# Side-chain recognition between a minibinder and archaemetzincin

The target was a bacterial archaemetzincin.

Target sequence: MSLIKAKIVIVPLGEVDMAMVNRLAGSLGNIFNRGVDILKGMRMPPEAYSETRSQYYARVILTKLERVKANSRETVIGVCEEDLYLPKEHFVLGYADDLAGTAVVSLFHFRSEFYGLPEDDSKVYPRLYKEVIRQMATLYAVKPCQNPSCINYDSDDMIDIDNKGTRLCDICLRQLQQVHAV

Starting binder sequence: MSEAERERRRRHRRLQRQLDAIVNGGASPAEKRRQLLPVYREALELFYESPTPDHKAQVQALIGVLERANQ

In silico complex, binder last:
Amino acid sequence: MSLIKAKIVIVPLGEVDMAMVNRLAGSLGNIFNRGVDILKGMRMPPEAYSETRSQYYARVILTKLERVKANSRETVIGVCEEDLYLPKEHFVLGYADDLAGTAVVSLFHFRSEFYGLPEDDSKVYPRLYKEVIRQMATLYAVKPCQNPSCINYDSDDMIDIDNKGTRLCDICLRQLQQVHAV
Amino acid sequence: MSEAERERRRRHRRLQRQLDAIVNGGASPAEKRRQLLPVYREALELFYESPTPDHKAQVQALIGVLERANQ
């Protein structure tokens, strides 16, 4: 079919700052050389909420995000304020299903307020940007990186996020450049 | 009080002793940061296992020290 790369779709989940989402859309378009659409937001799915954990189950969110795809080649990334989990993890910063082409990233751990520190909005977007790029790399078959300076480093928490750099290393960049739009 | 609760209390106290020893020790800021990272990660696990105010405060204290050591 077409040689035109499929779009990236950003879905705000719940109350997310749209200035931040617009900034993210610009960055993703440049990095991945794809058109980027921002959909109208949707509520956090109540069926994803675990009262025992006070967290949302990431896989259920991804199932809802898959429904917004206009075609099977689009990639969808949700952005939310709420804390996320997988069954065998205490929390996740984000999660991707590369087969379905969907991912979600949480701002919960990126806000200084979670840690009892003074509010600092200037730290939120850089953290979001780094984690979104890591999840998008997974959607395009780029393997997790072990270089702690690479934006695709396999980061597990906010400390890892703050310590890693803002650009793909040469190895990850070559992997991304080898992937054709499908 | 359950045995799981007693174990979590022992973990909390052990993590607090580790934080205090590292902070009060003579290591460089960079070395203190390296020593505190595993303590922080275990404290965060403990908070998610049992989200009490004491466990949250411990995570918050560790992050505060880690951020100061990075300056």

All structures were predicted, and every change in binding was estimated from them computationally rather than measured.

## Trial 1: L44F

The starting design served as the first template. Its L44, in helix 2, lay against target F91 and was swapped for phenylalanine. The variant scored below the template and was set aside. It could not be placed reliably on the target, so the cause was uncertain, though a rigid ring may have been too bulky for the space.

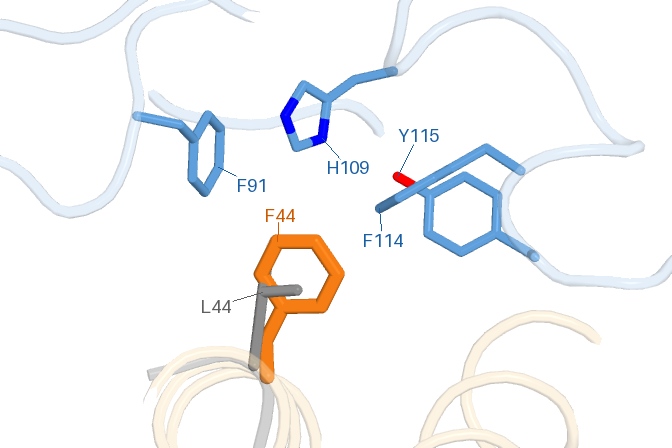
Binder swap L44F, with the old side chain in gray, the new one in orange, and target F91, H109, F114 and Y115 in blue. Dashes in these pictures mark polar contacts in a single prediction; the discussion ignores those that don't recur across predictions.

## Trial 2: Y40F and E45K

Two swaps were made in binder helix 2, where Y40 had touched target I159 and E45 had touched target H90. Together they were predicted to improve binding, and the variant became the template.

F40 kept target I159 and added Y115, while K45 stayed against H90. Binder L44 and Y48 both reached target F114, and binder E49 exchanged packing against H90 for a hydrogen bond. Losing the hydroxyl may have suited a nonpolar patch, and lysine may have suited an acidic site, but neither swap could be credited alone.

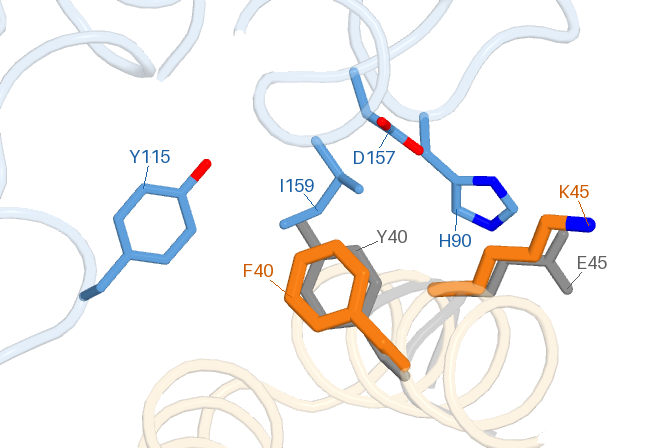
Binder swaps Y40F and E45K, with target H90, Y115, D157 and I159.

## Trial 3: Y48R

Binder Y48, in helix 2, nestled among target Q55, D83, H90, F91, H109 and F114, forming hydrogen bonds with D83 and H109. With arginine in its place, the design scored far below the template and was dropped. No dependable bound arrangement emerged. A flexible, charged side chain probably could not reproduce tyrosine's pairing of a flat ring with a precisely placed hydroxyl.

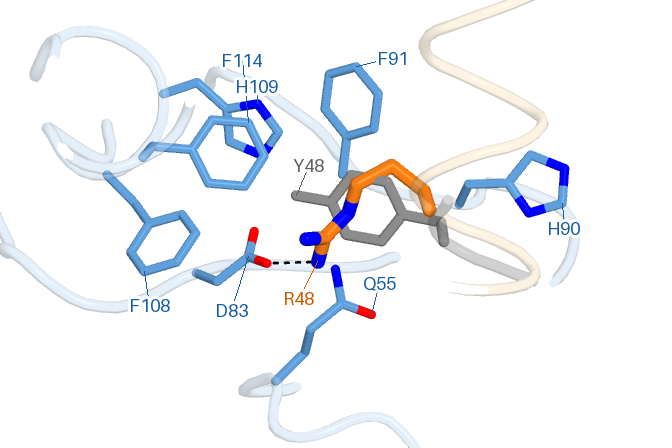
Binder swap Y48R among target residues including D83, H90, F91 and H109.

## Trial 4: F47Y

This swap added a hydroxyl to binder F47, a helix 2 residue resting on target F114. It was predicted to impair binding, so phenylalanine stayed. Y47 still met F114, but binder E49 lost its hydrogen bond to target H90. The hydroxyl found no partner on the target and may have been costly to shield from water.

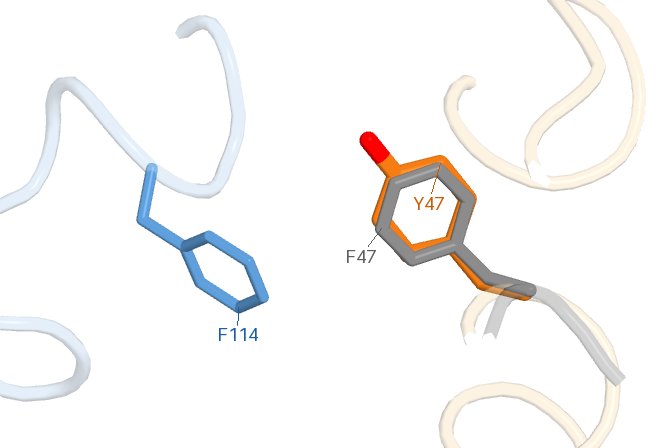
Binder swap F47Y beside target F114.

## Trial 5: K56W

Tryptophan replaced binder K56, a helix 3 residue that only grazed target F114. The result scored far below the template and was discarded. Its position on the target was too uncertain to give contacts. Possibly the edge of the interface could accommodate a flexible lysine but not a broad indole ring.

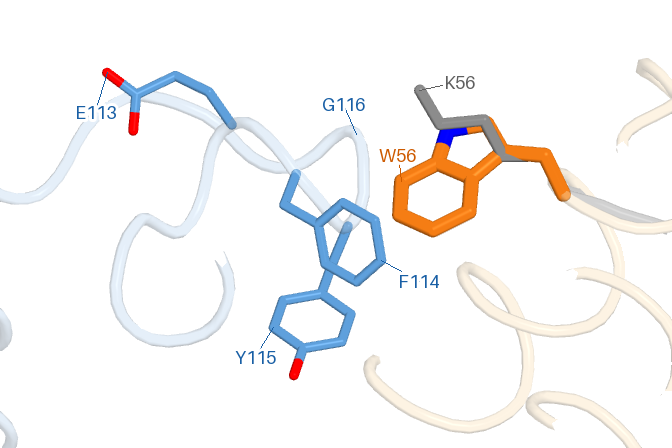
Binder swap K56W, laid onto the earlier design's pose, with target E113, F114, Y115 and G116.

## Trial 6: K45R

Binder K45, which leaned on target H90, was changed to arginine, preserving its positive charge. The model predicted impaired binding, and lysine was retained. R45 still touched H90, and binder E49 gained packing there too. These contacts did not explain the decline, although charge alone evidently did not define this position.

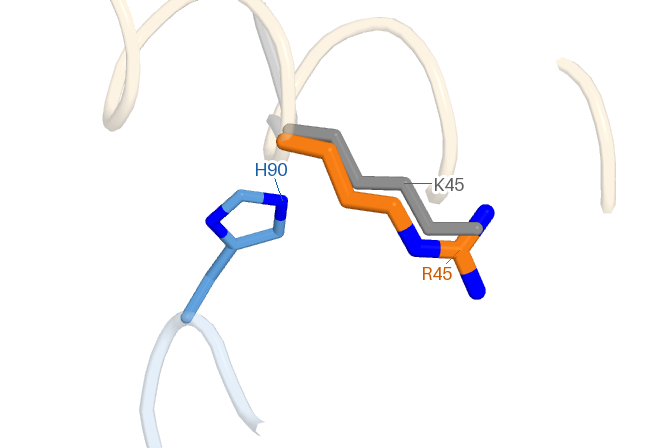
Binder swap K45R next to target H90.

## Trial 7: I63A

In helix 3, binder I63 touched target Y115, L117 and I159 before being trimmed to alanine. The variant scored far above the template and replaced it.

A63 kept only the contact with Y115. Around it, binder Q60 moved its hydrogen bond from the backbone of target Y115 to that of F114, binder E67 gained target L117, and binder E49 returned from hydrogen bonding to packing against target H90. The branched isoleucine had probably propped helix 3 away from its best position, so that a smaller residue with fewer contacts let its neighbors fit better.

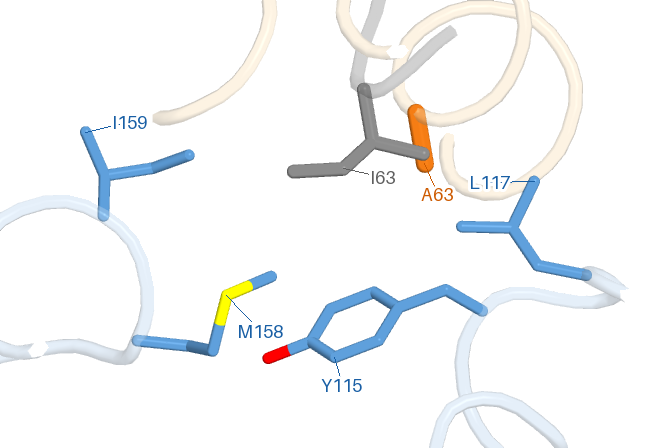
Binder swap I63A, with target Y115, L117, M158 and I159.

## Trial 8: E49S

Binder E49, lying against target H90 from helix 2, was shortened to serine. Predicted binding was essentially unchanged, and the template stood. S49 made only glancing contact with H90, suggesting that neither the length nor the charge of glutamate contributed much.

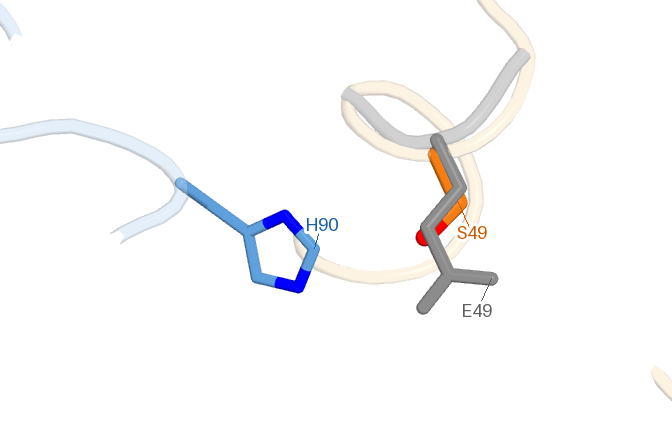
Binder swap E49S near target H90.

## Trial 9: A63Q

Glutamine took the place of binder A63, whose methyl group sat on target Y115. The swap was predicted to impair binding severely and was not kept. Q63 still touched Y115 and gained no hydrogen bond to the target. The contacts alone did not account for the loss, but a longer, polar side chain plausibly fitted badly in a tight, largely nonpolar space.

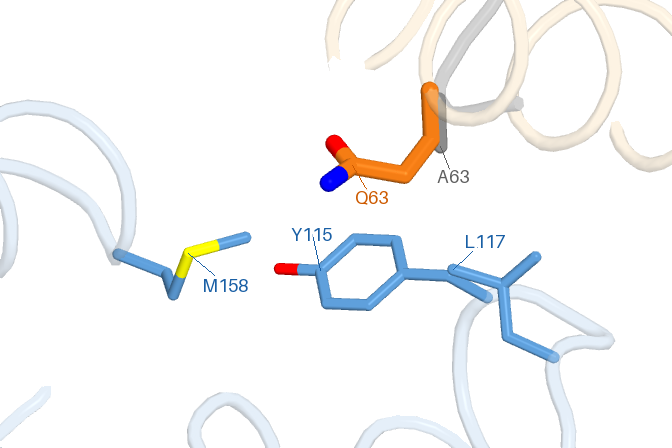
Binder swap A63Q, with target Y115, L117 and M158.

## Trial 10: D20A

Binder D20, in helix 1, had no consistent contact with the target and was swapped for alanine. The variant scored about level with the template, which was retained. A20 found no steady partner either, as expected for a position outside the interface.

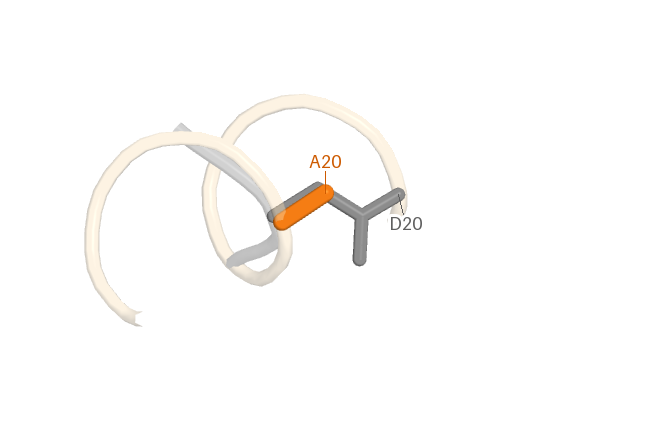
Binder swap D20A, with no target residue close enough to be drawn.

## Trial 11: Y48N

Asparagine replaced binder Y48, which had hydrogen-bonded to target D83 and H109 while resting against Q55, H90, F91 and F114. This design scored far below the template and went no further.

The binder adopted a different pose, with N48 hydrogen-bonding to the backbone of target H90 and F91. Binder F47 moved onto both residues and binder P51 onto H90, while binder L44 lost F91 and F114 and binder K45 lost H90. Asparagine was probably too short to anchor helix 2 as tyrosine had, and the new bonds did not compensate.

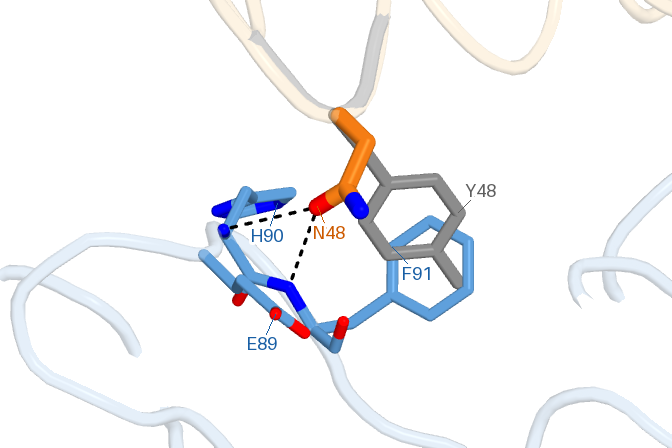
Binder swap Y48N, with the old binder laid onto the new pose, beside target E89, H90 and F91.

## Trial 12: F40V and E67W

Binder F40, which touched target Y115 and I159, became valine. In helix 3, binder E67, which met target L117 and formed a salt bridge with K123, became tryptophan. The pair was predicted to impair binding, and neither swap was kept.

V40 held I159 but lost Y115, which binder V59 now touched. W67 lay against target L117 and P118, without the salt bridge. Losing the aromatic contact, the charge pair or both could have been responsible.

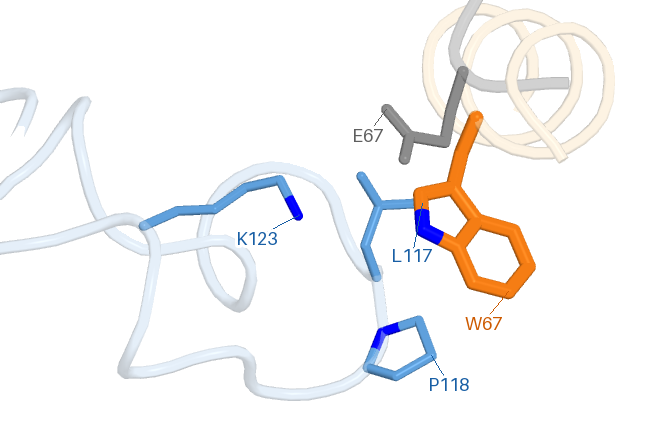
Binder swap E67W, with target L117, P118 and K123.

## Trial 13: L37I

Binder L37, in helix 2, rested on target I159 and was exchanged for its isomer, isoleucine. Scoring above the template, this variant was carried forward. I37 had the same partner, so the contacts offered no explanation. Branching nearer the backbone may have given a closer nonpolar fit.

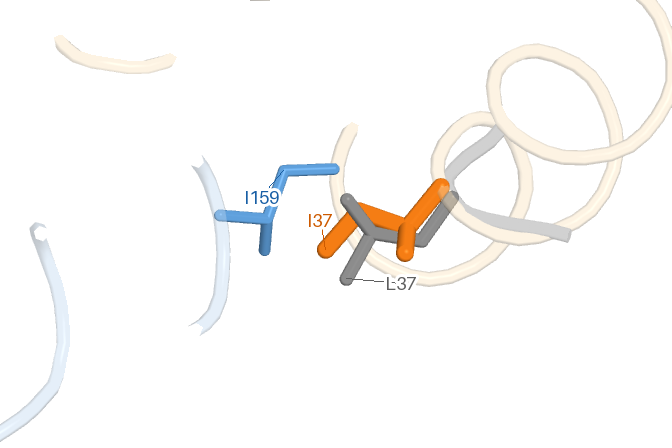
Binder swap L37I beside target I159.

## Trial 14: E49D

This swap kept the charge of binder E49, which lay against target H90, but removed a methylene group. It made no appreciable difference to predicted binding, and glutamate remained. D49 formed a hydrogen bond with H90 in place of the packing. As with serine, the manner of contact seemed to matter little here.

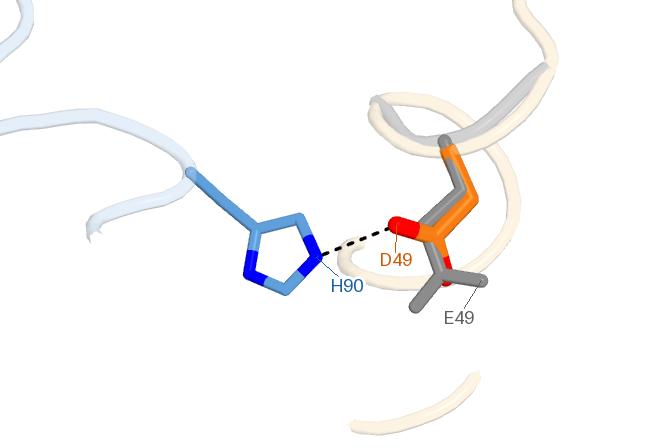
Binder swap E49D next to target H90.

## Trial 15: R41N and L44H

In helix 2, binder R41 formed salt bridges with target D157 and D160, and binder L44 touched target F91 and F114. Swapping them for asparagine and histidine gave a design that scored far below the template and was dropped. No trustworthy complex was predicted. Asparagine lacked the charge to match the aspartates, and histidine put polar atoms where two phenyl rings had met leucine. Either might have caused the loss.

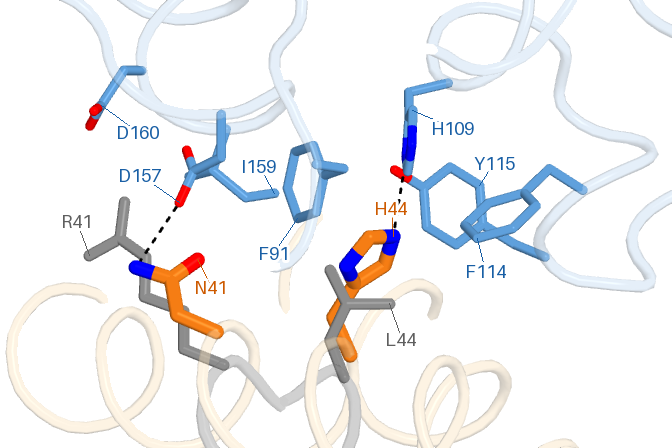
Binder swaps R41N and L44H, with target residues including F91, F114, D157 and D160.

## Trial 16: Y48W

Tryptophan offered a different aromatic ring in place of binder Y48, the hydrogen-bonding partner of target D83 and H109. Binding was predicted to be greatly impaired, and tyrosine stayed.

W48 retained most of the packing, losing target Q55 and gaining F108, but made neither hydrogen bond. Binder Q60 also lost its bond to the backbone of target F114. Taken with arginine and asparagine, this suggested that the site needed both the ring and the hydroxyl of tyrosine.

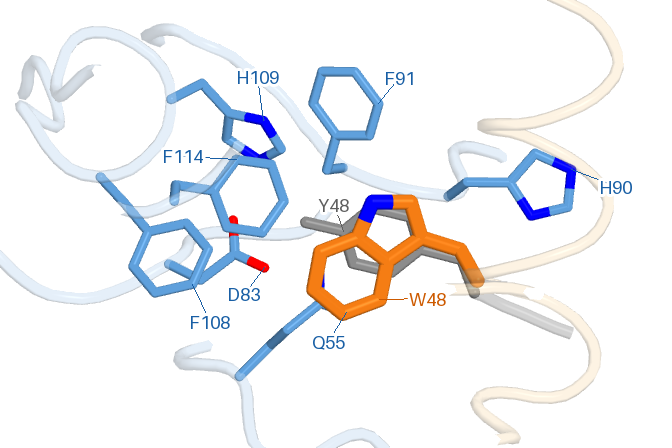
Binder swap Y48W among target residues including Q55, D83, F108 and H109.

## Trial 17: A63I

Binder A63, in contact with target Y115, was changed to isoleucine, now with I37 present. The variant scored far below the template, which kept alanine.

I63 reached target Y115, L117 and M158, but binder Q60 lost its hydrogen bond to the target F114 backbone, and binder E67 came close to the like-charged target D162. Extra bulk had probably displaced helix 3, in keeping with the other swaps at this position.

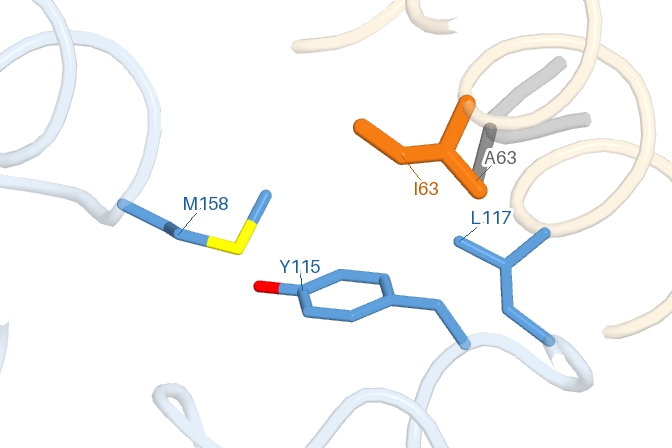
Binder swap A63I, with target Y115, L117 and M158.

## The final design and what the target favored

The best design carried L37I, Y40F, E45K and I63A. It scored far above the start, and its interface was predicted with confidence.

Final binder sequence: MSEAERERRRRHRRLQRQLDAIVNGGASPAEKRRQLIPVFREALKLFYESPTPDHKAQVQALAGVLERANQ

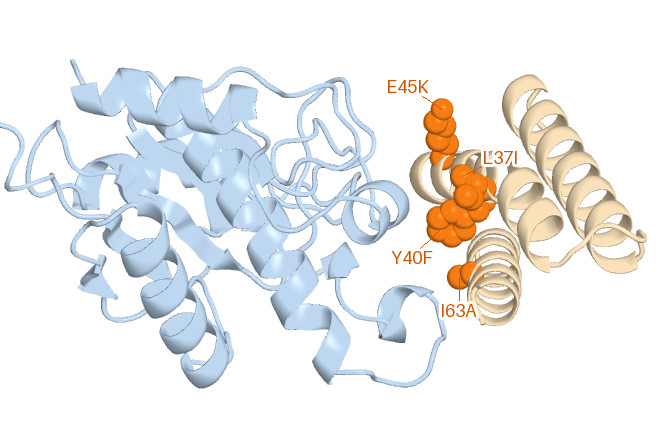
The final complex, with the target in pale blue, the binder in pale orange and the side chains that differ from the start as orange spheres.

On binder helix 2, the predictions favored tyrosine at 48, hydrogen-bonded to target D83 and H109, supported by nonpolar side chains of particular shapes. These were isoleucine at 37 against target I159, leucine at 44 against target F91 and F114, and phenylalanine at 47 against F114. Phenylalanine at 40 and an arginine at 41 facing target D157 and D160 also appeared favorable, though both were tested only in paired swaps. At 45, lysine was preferred to arginine.

On helix 3, the predictions favored a small alanine at 63 against target Y115, with binder Q60 reaching the target backbone and, less certainly, binder E67 pairing with target K123. Binder positions 20 and 49 tolerated the swaps tried. The changes predicted to be most harmful were replacing Y48, adding bulk at 56 or 63, and giving up R41 and L44 together.